The target was urease accessory protein UreE from Alphaproteobacteria.

Target sequence: MRVIDRILGSRLDEALAVRLHHLEHHDGVDFFTLQSADLGRRRLRATTGKGEEIALALPREQPLFDGAVLALERDYALIVRVAEQRWLRLVPQDKASAVELGYHAGNLHWRVQFEGDALLVALEAPIEDYLVRLAGLVASGRVQSSVKAPEVTSC

Starting minibinder sequence: GIERKLDRARGLSRVISLLSAEMEELSTDIGQTAGIDAAATQSFIDEFNEAFDLYVQSRRDLKVAKREYFRAAKRAGVELKITLNQ

The predicted pose of the binder on its target:
């Protein structure tokens, strides 16, 4: 049984994102999936998507959040995933903004879909963490942002 | 395998130790806030009860996990790396 007594960081943290991207290509990423109402919990026992038995006993300052990295080893990572899939919808106002937006999303390894002239970004962390990374494009009005209705993710 | 059973027993022992230490800390917090901040005291009591429920369940599961390990080790003639005491 894997015992987890701290969160290593967010999957969006640059150093973690690079390592996780590598592991994703080698089937090394596992998920602990929970409902959004259960975010903020610190103590539980569960089984992961790959069948790993885990026990969480997190300190008070470290409640669970979407995209929390719970384990990171050479060939294995464990990440918190919310069962409700949310999408950030990004509408660039011109071609230059679309190119810059696409570059940032690709460079940051975001999971995306295309919807006409919009980019849909799968929310795998708090929306604020995405918007901070797009602050120049959103604040300038070059990209309009909105959140789509949530969907239940597959376990 | 014997290694998986041993790993499970060790994991349960570790989580029990973490929960015990947290319950001691929460007991201190309850004592320090009682009669001063009723909302904080109730919050600490709720956390204590949550930790206690998981502690009791984990102790019950550890008894079973130790028994499963000892049976597997005895069948294989392997030296025991944990004891039945605790």
């Amino acid at each position: 049984m894997r015992v987890i007594d701290r969160i290593l960081g967010s999957r969006l943290d640059e150093a973690l994102a690079v390592r996780l991207h590598h592991l994703e290509h080698h089937d090394g990423v596992d998920f602990f999936t929970l409902q959004s109402a259960d975010l903020g919990r610190r103590r539980l026992r569960a089984t992961t998507g790959k069948g790993e038995e885990i026990a969480l006993a997190l300190p008070r300052e470290q409640p669970l959040f979407d995209g929390a990295v719970l384990a990171l080893e050479r060939d294995y990572a464990l990440i918190v995933r919310v069962a409700e899939q949310r999408w950030l919808r990004l509408v660039p106002q011109d071609k230059a903004s679309a190119v810059e937006l696409g570059y940032h999303a690709g460079n940051l390894h975001w999971r995306v879909q295309f919807e006409g002239d919009a980019l849909l970004v799968a929310l795998e962390a708090p929306i604020e963490d995405y918007l901070v990374r797009l602050a120049g494009l959103v604040a300038s009005g070059r990209v309009q942002s909105s959140v789509k209705a949530p969907e239940v993710t597959s376990c | 395998g014997i290694e998986r059973k041993l790993d499970r027993a060790r994991g349960l022992s570790r989580v029990i130790s973490l929960l015990s230490a947290e319950m001691e800390e929460l007991s201190t917090d309850i004592g320090q806030t009682a009669g001063i901040d009723a909302a904080a005291t109730q919050s600490f009591i709720d956390e204590f009860n949550e930790a206690f429920d998981l502690y009791v369940q984990s102790r019950r599961d550890l008894k079973v996990a130790k028994r499963e390990y000892f049976r597997a080790a005895k069948r294989a003639g392997v030296e025991l790396k944990i004891t039945l005491n605790q």

All structures and effects reported here came from computational prediction rather than measurement.

Step 1 was the binder substitution L19D. Predicted outcome: a large loss of affinity. Binder Leu19, in helix 1, had rested against target Arg43, and the variant could not be placed reliably on the target. Aspartate can pair with arginine, but burying a short, charged side chain here may have cost too much. The starting design remained the current lead.

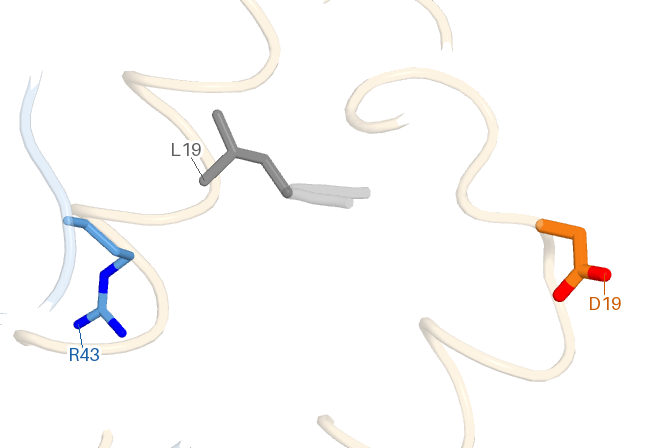
L19D overlaid on the earlier pose beside target Arg43, with the old side chain gray, the new one orange and the target blue. Each close-up shows one of several predicted models, with close polar atoms joined by dashes; only those that persist from model to model count as bonds in the text.

In step 2, V15Y/L19T/S43E was predicted to outperform the current lead. Binder Val15 had touched only target Ala55, whereas Tyr15 also reached Met1, Val3, Arg45 and Leu56 and hydrogen-bonded to the Leu56 backbone. Binder Thr19 and Glu43 made no lasting contact. Among other shifts, binder Ser58 and Glu47 engaged target Arg45 and Arg60, respectively. Tyrosine's broad ring and polar tip were a plausible source of the gain, though not tested alone. All three substitutions were carried forward.

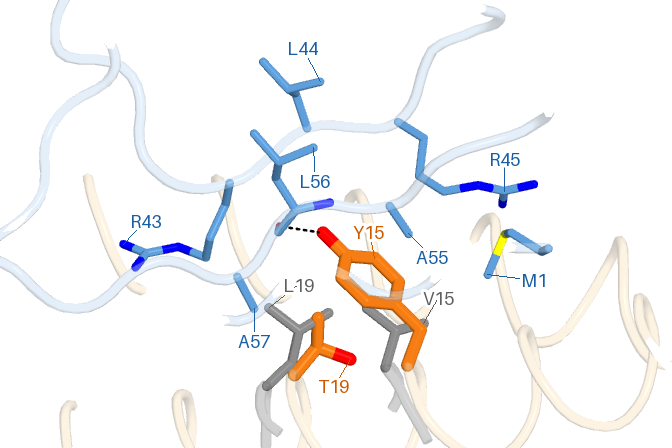
V15Y/L19T with target residues including Arg43, Arg45, Ala55 and Leu56.

The L12V/R14L/Y15V variant in step 3 was modelled as a far weaker binder, with no dependable placement. In the current lead, Leu12 lay against target Met1, Arg14 paired with target Asp5, and Tyr15 covered the target's strands. Losing both a charge pair and aromatic packing could explain the result, but the costs were inseparable.

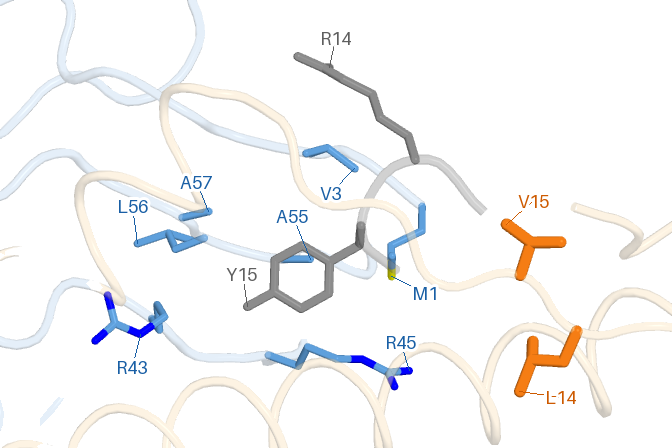
Y15V/R14L overlaid on the earlier pose near target Met1, Val3, Ala55 and Leu56.

I read step 4, L12Y/E22D/T83S, as a large loss for predicted binding. No convincing complex emerged. Binder Leu12 had contacted target Met1, binder Glu22 had paired with target Arg43, and Thr83, in a binder loop, had no steady partner. Position 12 may have been sensitive to shape, but it was not varied alone.

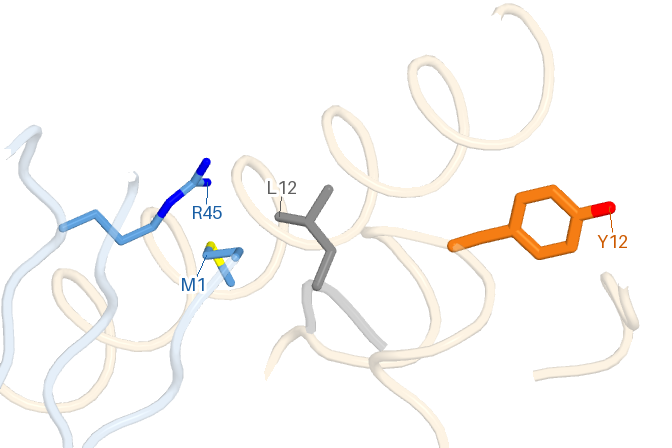
L12Y overlaid on the earlier pose beside target Met1 and Arg45.

G11Y, applied in step 5, yielded a much looser predicted binder. Binder Gly11 had only grazed target Met1 and Val3. Tyrosine packed against both, but binder Asp7 and Tyr15 lost their contacts with Met1, and binder Glu50 stopped packing against target Arg43. The rigid ring may have crowded the target's N-terminus.

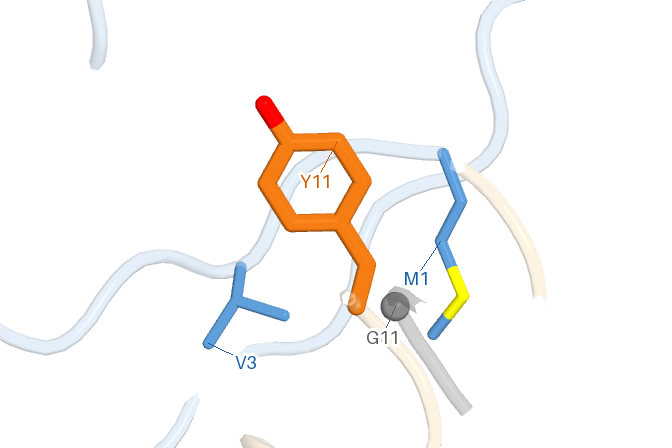
G11Y beside target Met1 and Val3.

Step 6 was D7E/E22D/F44Y. Predicted outcome: essentially unchanged affinity. Binder Glu7 lacked the hydrogen bond that Asp7 had made to the backbone of target Met1. Binder Asp22 preserved the salt bridge to target Arg43, and binder Glu50 gained one to target Arg41. Binder Tyr44, like phenylalanine, scarcely reached target Arg60. Gains and losses may have cancelled, and the current lead stood.

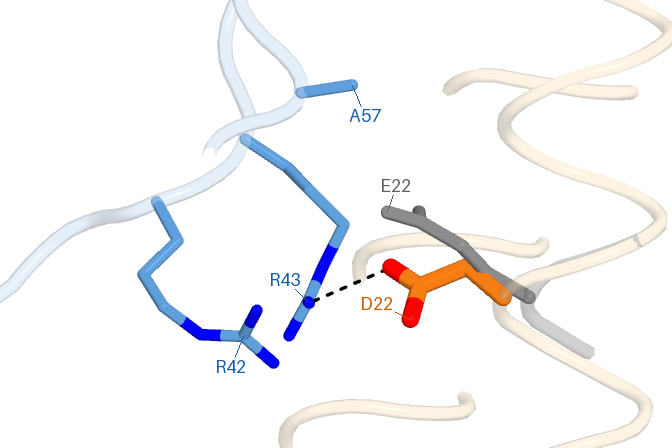
E22D with target Arg42, Arg43 and Ala57.

Against D61Q in step 7, the current lead was predicted to remain the better binder. Asp61, in binder helix 2, had formed a salt bridge with target Arg45. Neutral glutamine offered only a hydrogen bond, suggesting that the charge mattered. Binder Tyr15 also lost contact with target Met1.

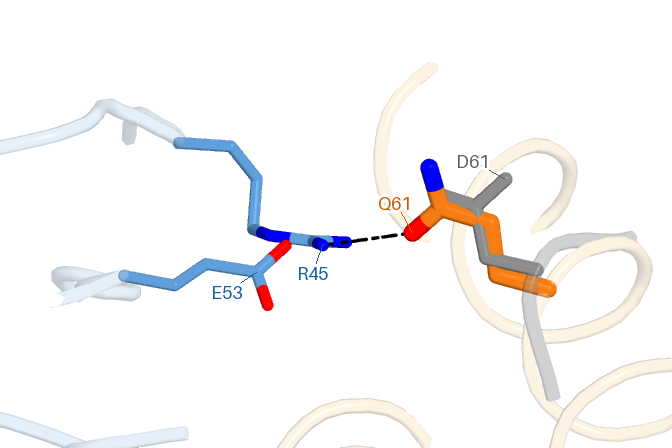
D61Q beside target Arg45 and Glu53.

The Y15W/F44D/L54W variant in step 8 was computed to bind far more weakly. Binder Trp15 kept most of tyrosine's contacts but no longer packed against target Leu56. Binder Asp44 gained a salt bridge to target Arg60, and binder Trp54 retained leucine's packing while adding a hydrogen bond to the backbone of target Arg43. These contacts did not explain so large a loss.

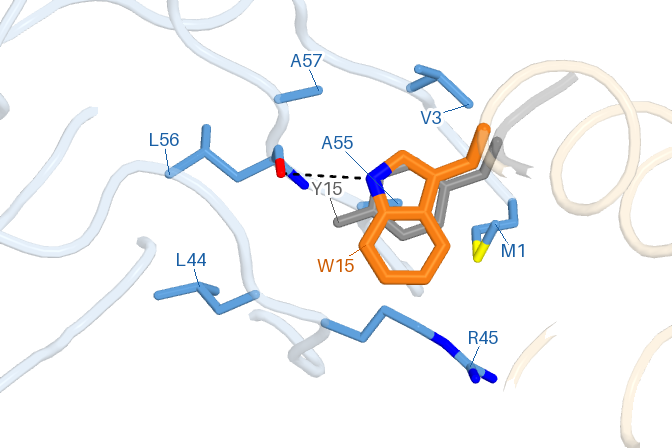
Y15W with target residues including Met1, Arg45, Ala55 and Leu56.

Step 9, R8K/G11Q/E22D, looked to me like a non-event for predicted binding. Binder Lys8 and Asp22 kept the salt bridges to target Glu53 and Arg43, respectively. Binder Gln11 packed against target Met1 and Val3 and hydrogen-bonded to the Val3 backbone, while binder Asp7 lost its bond to Met1. Flexible glutamine may have fitted where tyrosine had not, although its companions could have masked a cost. Nothing was carried forward.

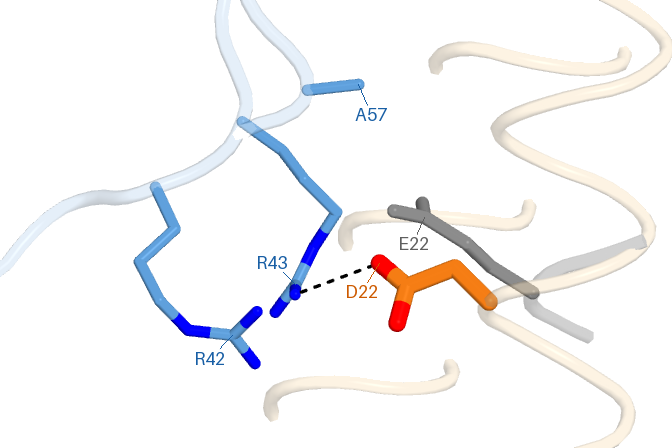
E22D near target Arg42, Arg43 and Ala57.

L12G/F44E/E47F, applied in step 10, yielded a far looser predicted binder without a reliable bound arrangement. Phenylalanine could not replace binder Glu47's salt bridges to target Arg42, Arg43 and Arg60, and glycine removed the side chain that had met target Met1. Either loss could have outweighed the new acid at binder position 44.

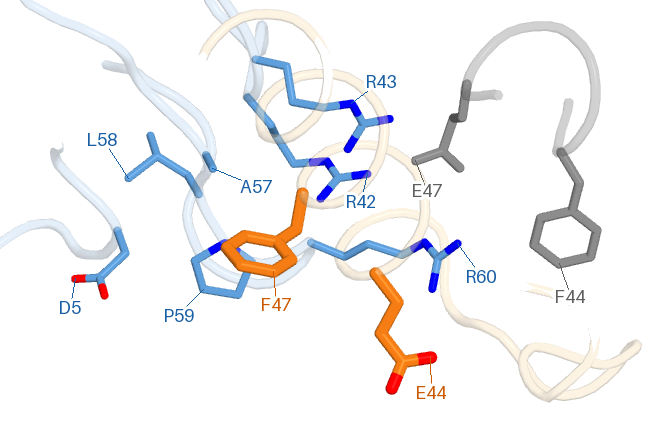
E47F/F44E overlaid on the earlier pose near target Arg42, Arg43 and Arg60.

Step 11 was R8K/R14H/E50Y. Predicted outcome: a large loss of affinity. Binder Lys8 still paired with target Glu53, but binder His14 and Tyr50 lacked the former salt bridges to target Asp5 and Arg43, respectively. Binder Glu47 also disengaged from target Arg43 and Arg60. Tyr50 lay against target Arg41 and Arg43 and hydrogen-bonded to the latter's backbone, apparently too little to offset the lost charge pairs.

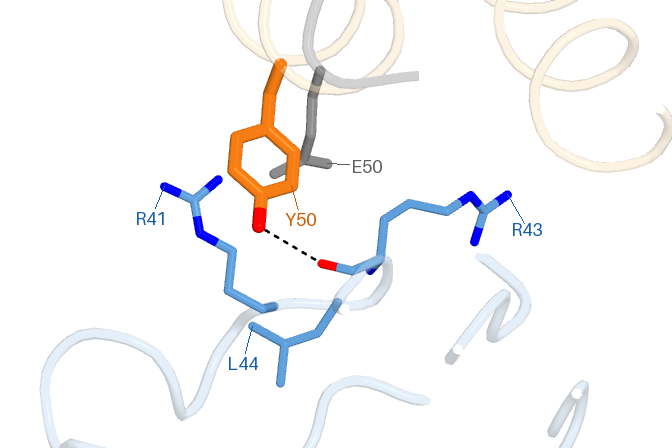
E50Y beside target Arg41, Arg43 and Leu44.

Compared with D7I/E22Y/E50D in step 12, the current lead was expected to bind better. Binder Ile7 lost the hydrogen bond to target Met1. Binder Tyr22 packed against target Arg42 and Arg43 without pairing charges, the shorter Asp50 had no steady partner, and binder Glu47 lost its salt bridges. Packing again seemed a poor replacement for acids facing the target's arginines.

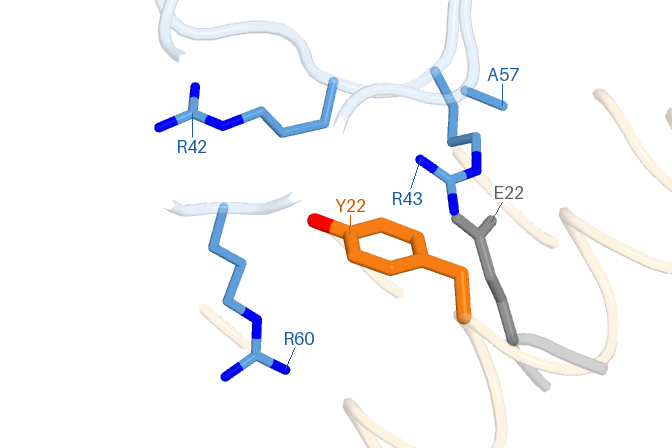
E22Y with target Arg42, Arg43, Ala57 and Arg60.

The E22D variant in step 13 was predicted to be a stronger binder and became the current lead. Binder Asp22 kept glutamate's packing and salt bridge with target Arg43. Binder Glu50 gained a bridge to target Arg41 but stopped packing against Arg43, and binder Glu47 lost its bridge to target Arg60. The contacts gave no clear explanation, though a shorter acid may sacrifice less freedom on binding. The accompanying substitutions in steps 4, 6 and 9 had presumably hidden this benefit.

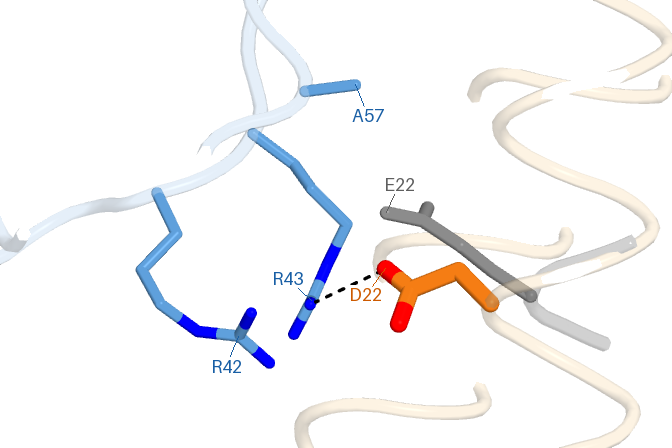
E22D beside target Arg42, Arg43 and Ala57.

I took step 14, G1N/Y55F/T83P, to be about neutral for predicted binding. Binder loop positions 1 and 83 and helix 2 position 55 made no persistent target contact before or after, which fitted the outcome. The substitutions were not kept.

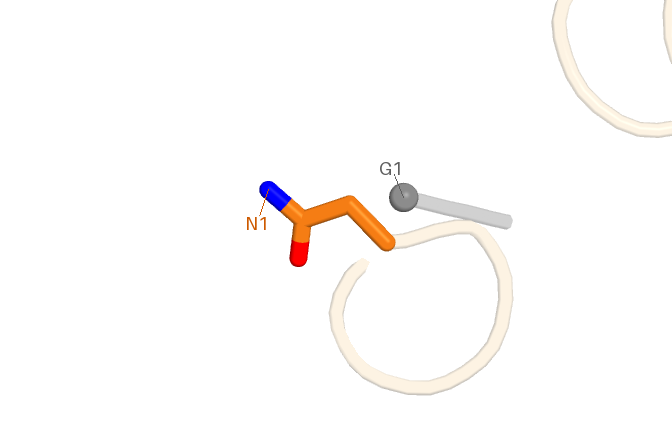
G1N, with no target residue close enough to be drawn.

L18I/A38E/A51V, applied in step 15, yielded a tighter predicted binder and was kept. Binder Ile18 rested on target Ala57 as leucine had, binder Glu38 had no steady partner, and binder Val51 only brushed target Arg43. Elsewhere, binder Tyr15 added a hydrogen bond to the backbone of target Leu44 while losing packing against Val3 and Ala57. Binder Glu47 regained target Arg60, and binder Asp7 now bonded to target Met1 backbone to backbone. A subtle reseating may have helped, but no single substitution could be credited.

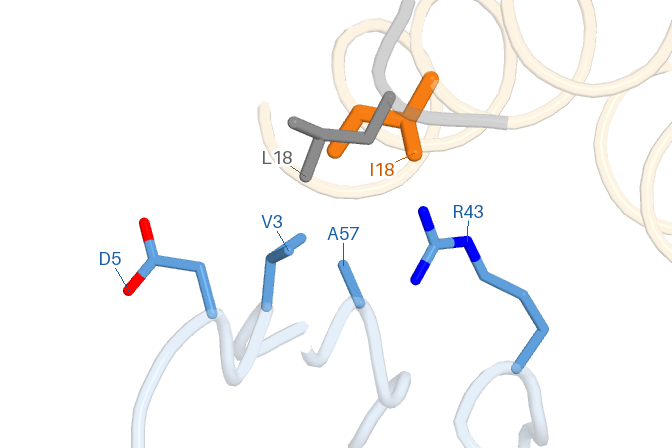
L18I with target Val3, Asp5, Arg43 and Ala57.

The best design overall carried V15Y/L18I/L19T/E22D/A38E/S43E/A51V. Its interface was confidently modelled, and its predicted binding was far better than that of the start.

Final sequence: GIERKLDRARGLSRYISITSADMEELSTDIGQTAGIDEAATQEFIDEFNEVFDLYVQSRRDLKVAKREYFRAAKRAGVELKITLNQ

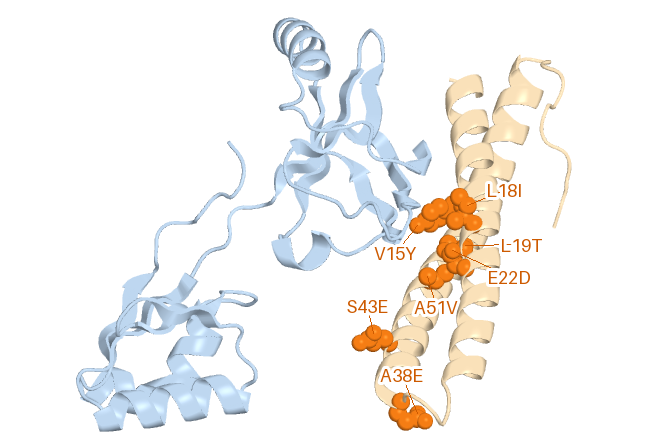
The final complex, with the target pale blue, the binder pale orange and side chains that differ from the start as orange spheres.

The predictions favored a binder that packed against the target's strands and matched the surrounding charges. Tyrosine at binder position 15 combined broad packing with hydrogen bonds to the backbones of target Leu44 and Leu56. The binder's aliphatic Leu12, Ile18 and Leu54 covered target Met1, Ala57 and the Arg43 to Arg45 stretch, respectively. Acids suited the target's arginines: binder Asp22 for Arg43, Glu47 for Arg42 and Arg60, and Asp61, alongside Ser58, for Arg45. The binder's Arg4, Arg8 and Arg14 met target Glu52, Glu53 and Asp5.

On the binder, the predictions disfavored aspartate at 19, tyrosine at 11 and neutral glutamine at 61. Less certainly, since these came only in combinations, they also argued against replacing Leu12, Arg14, Glu47 or Glu50, and against tryptophan at 15 and 54. Extra contacts from bulkier side chains did not reliably improve predicted binding.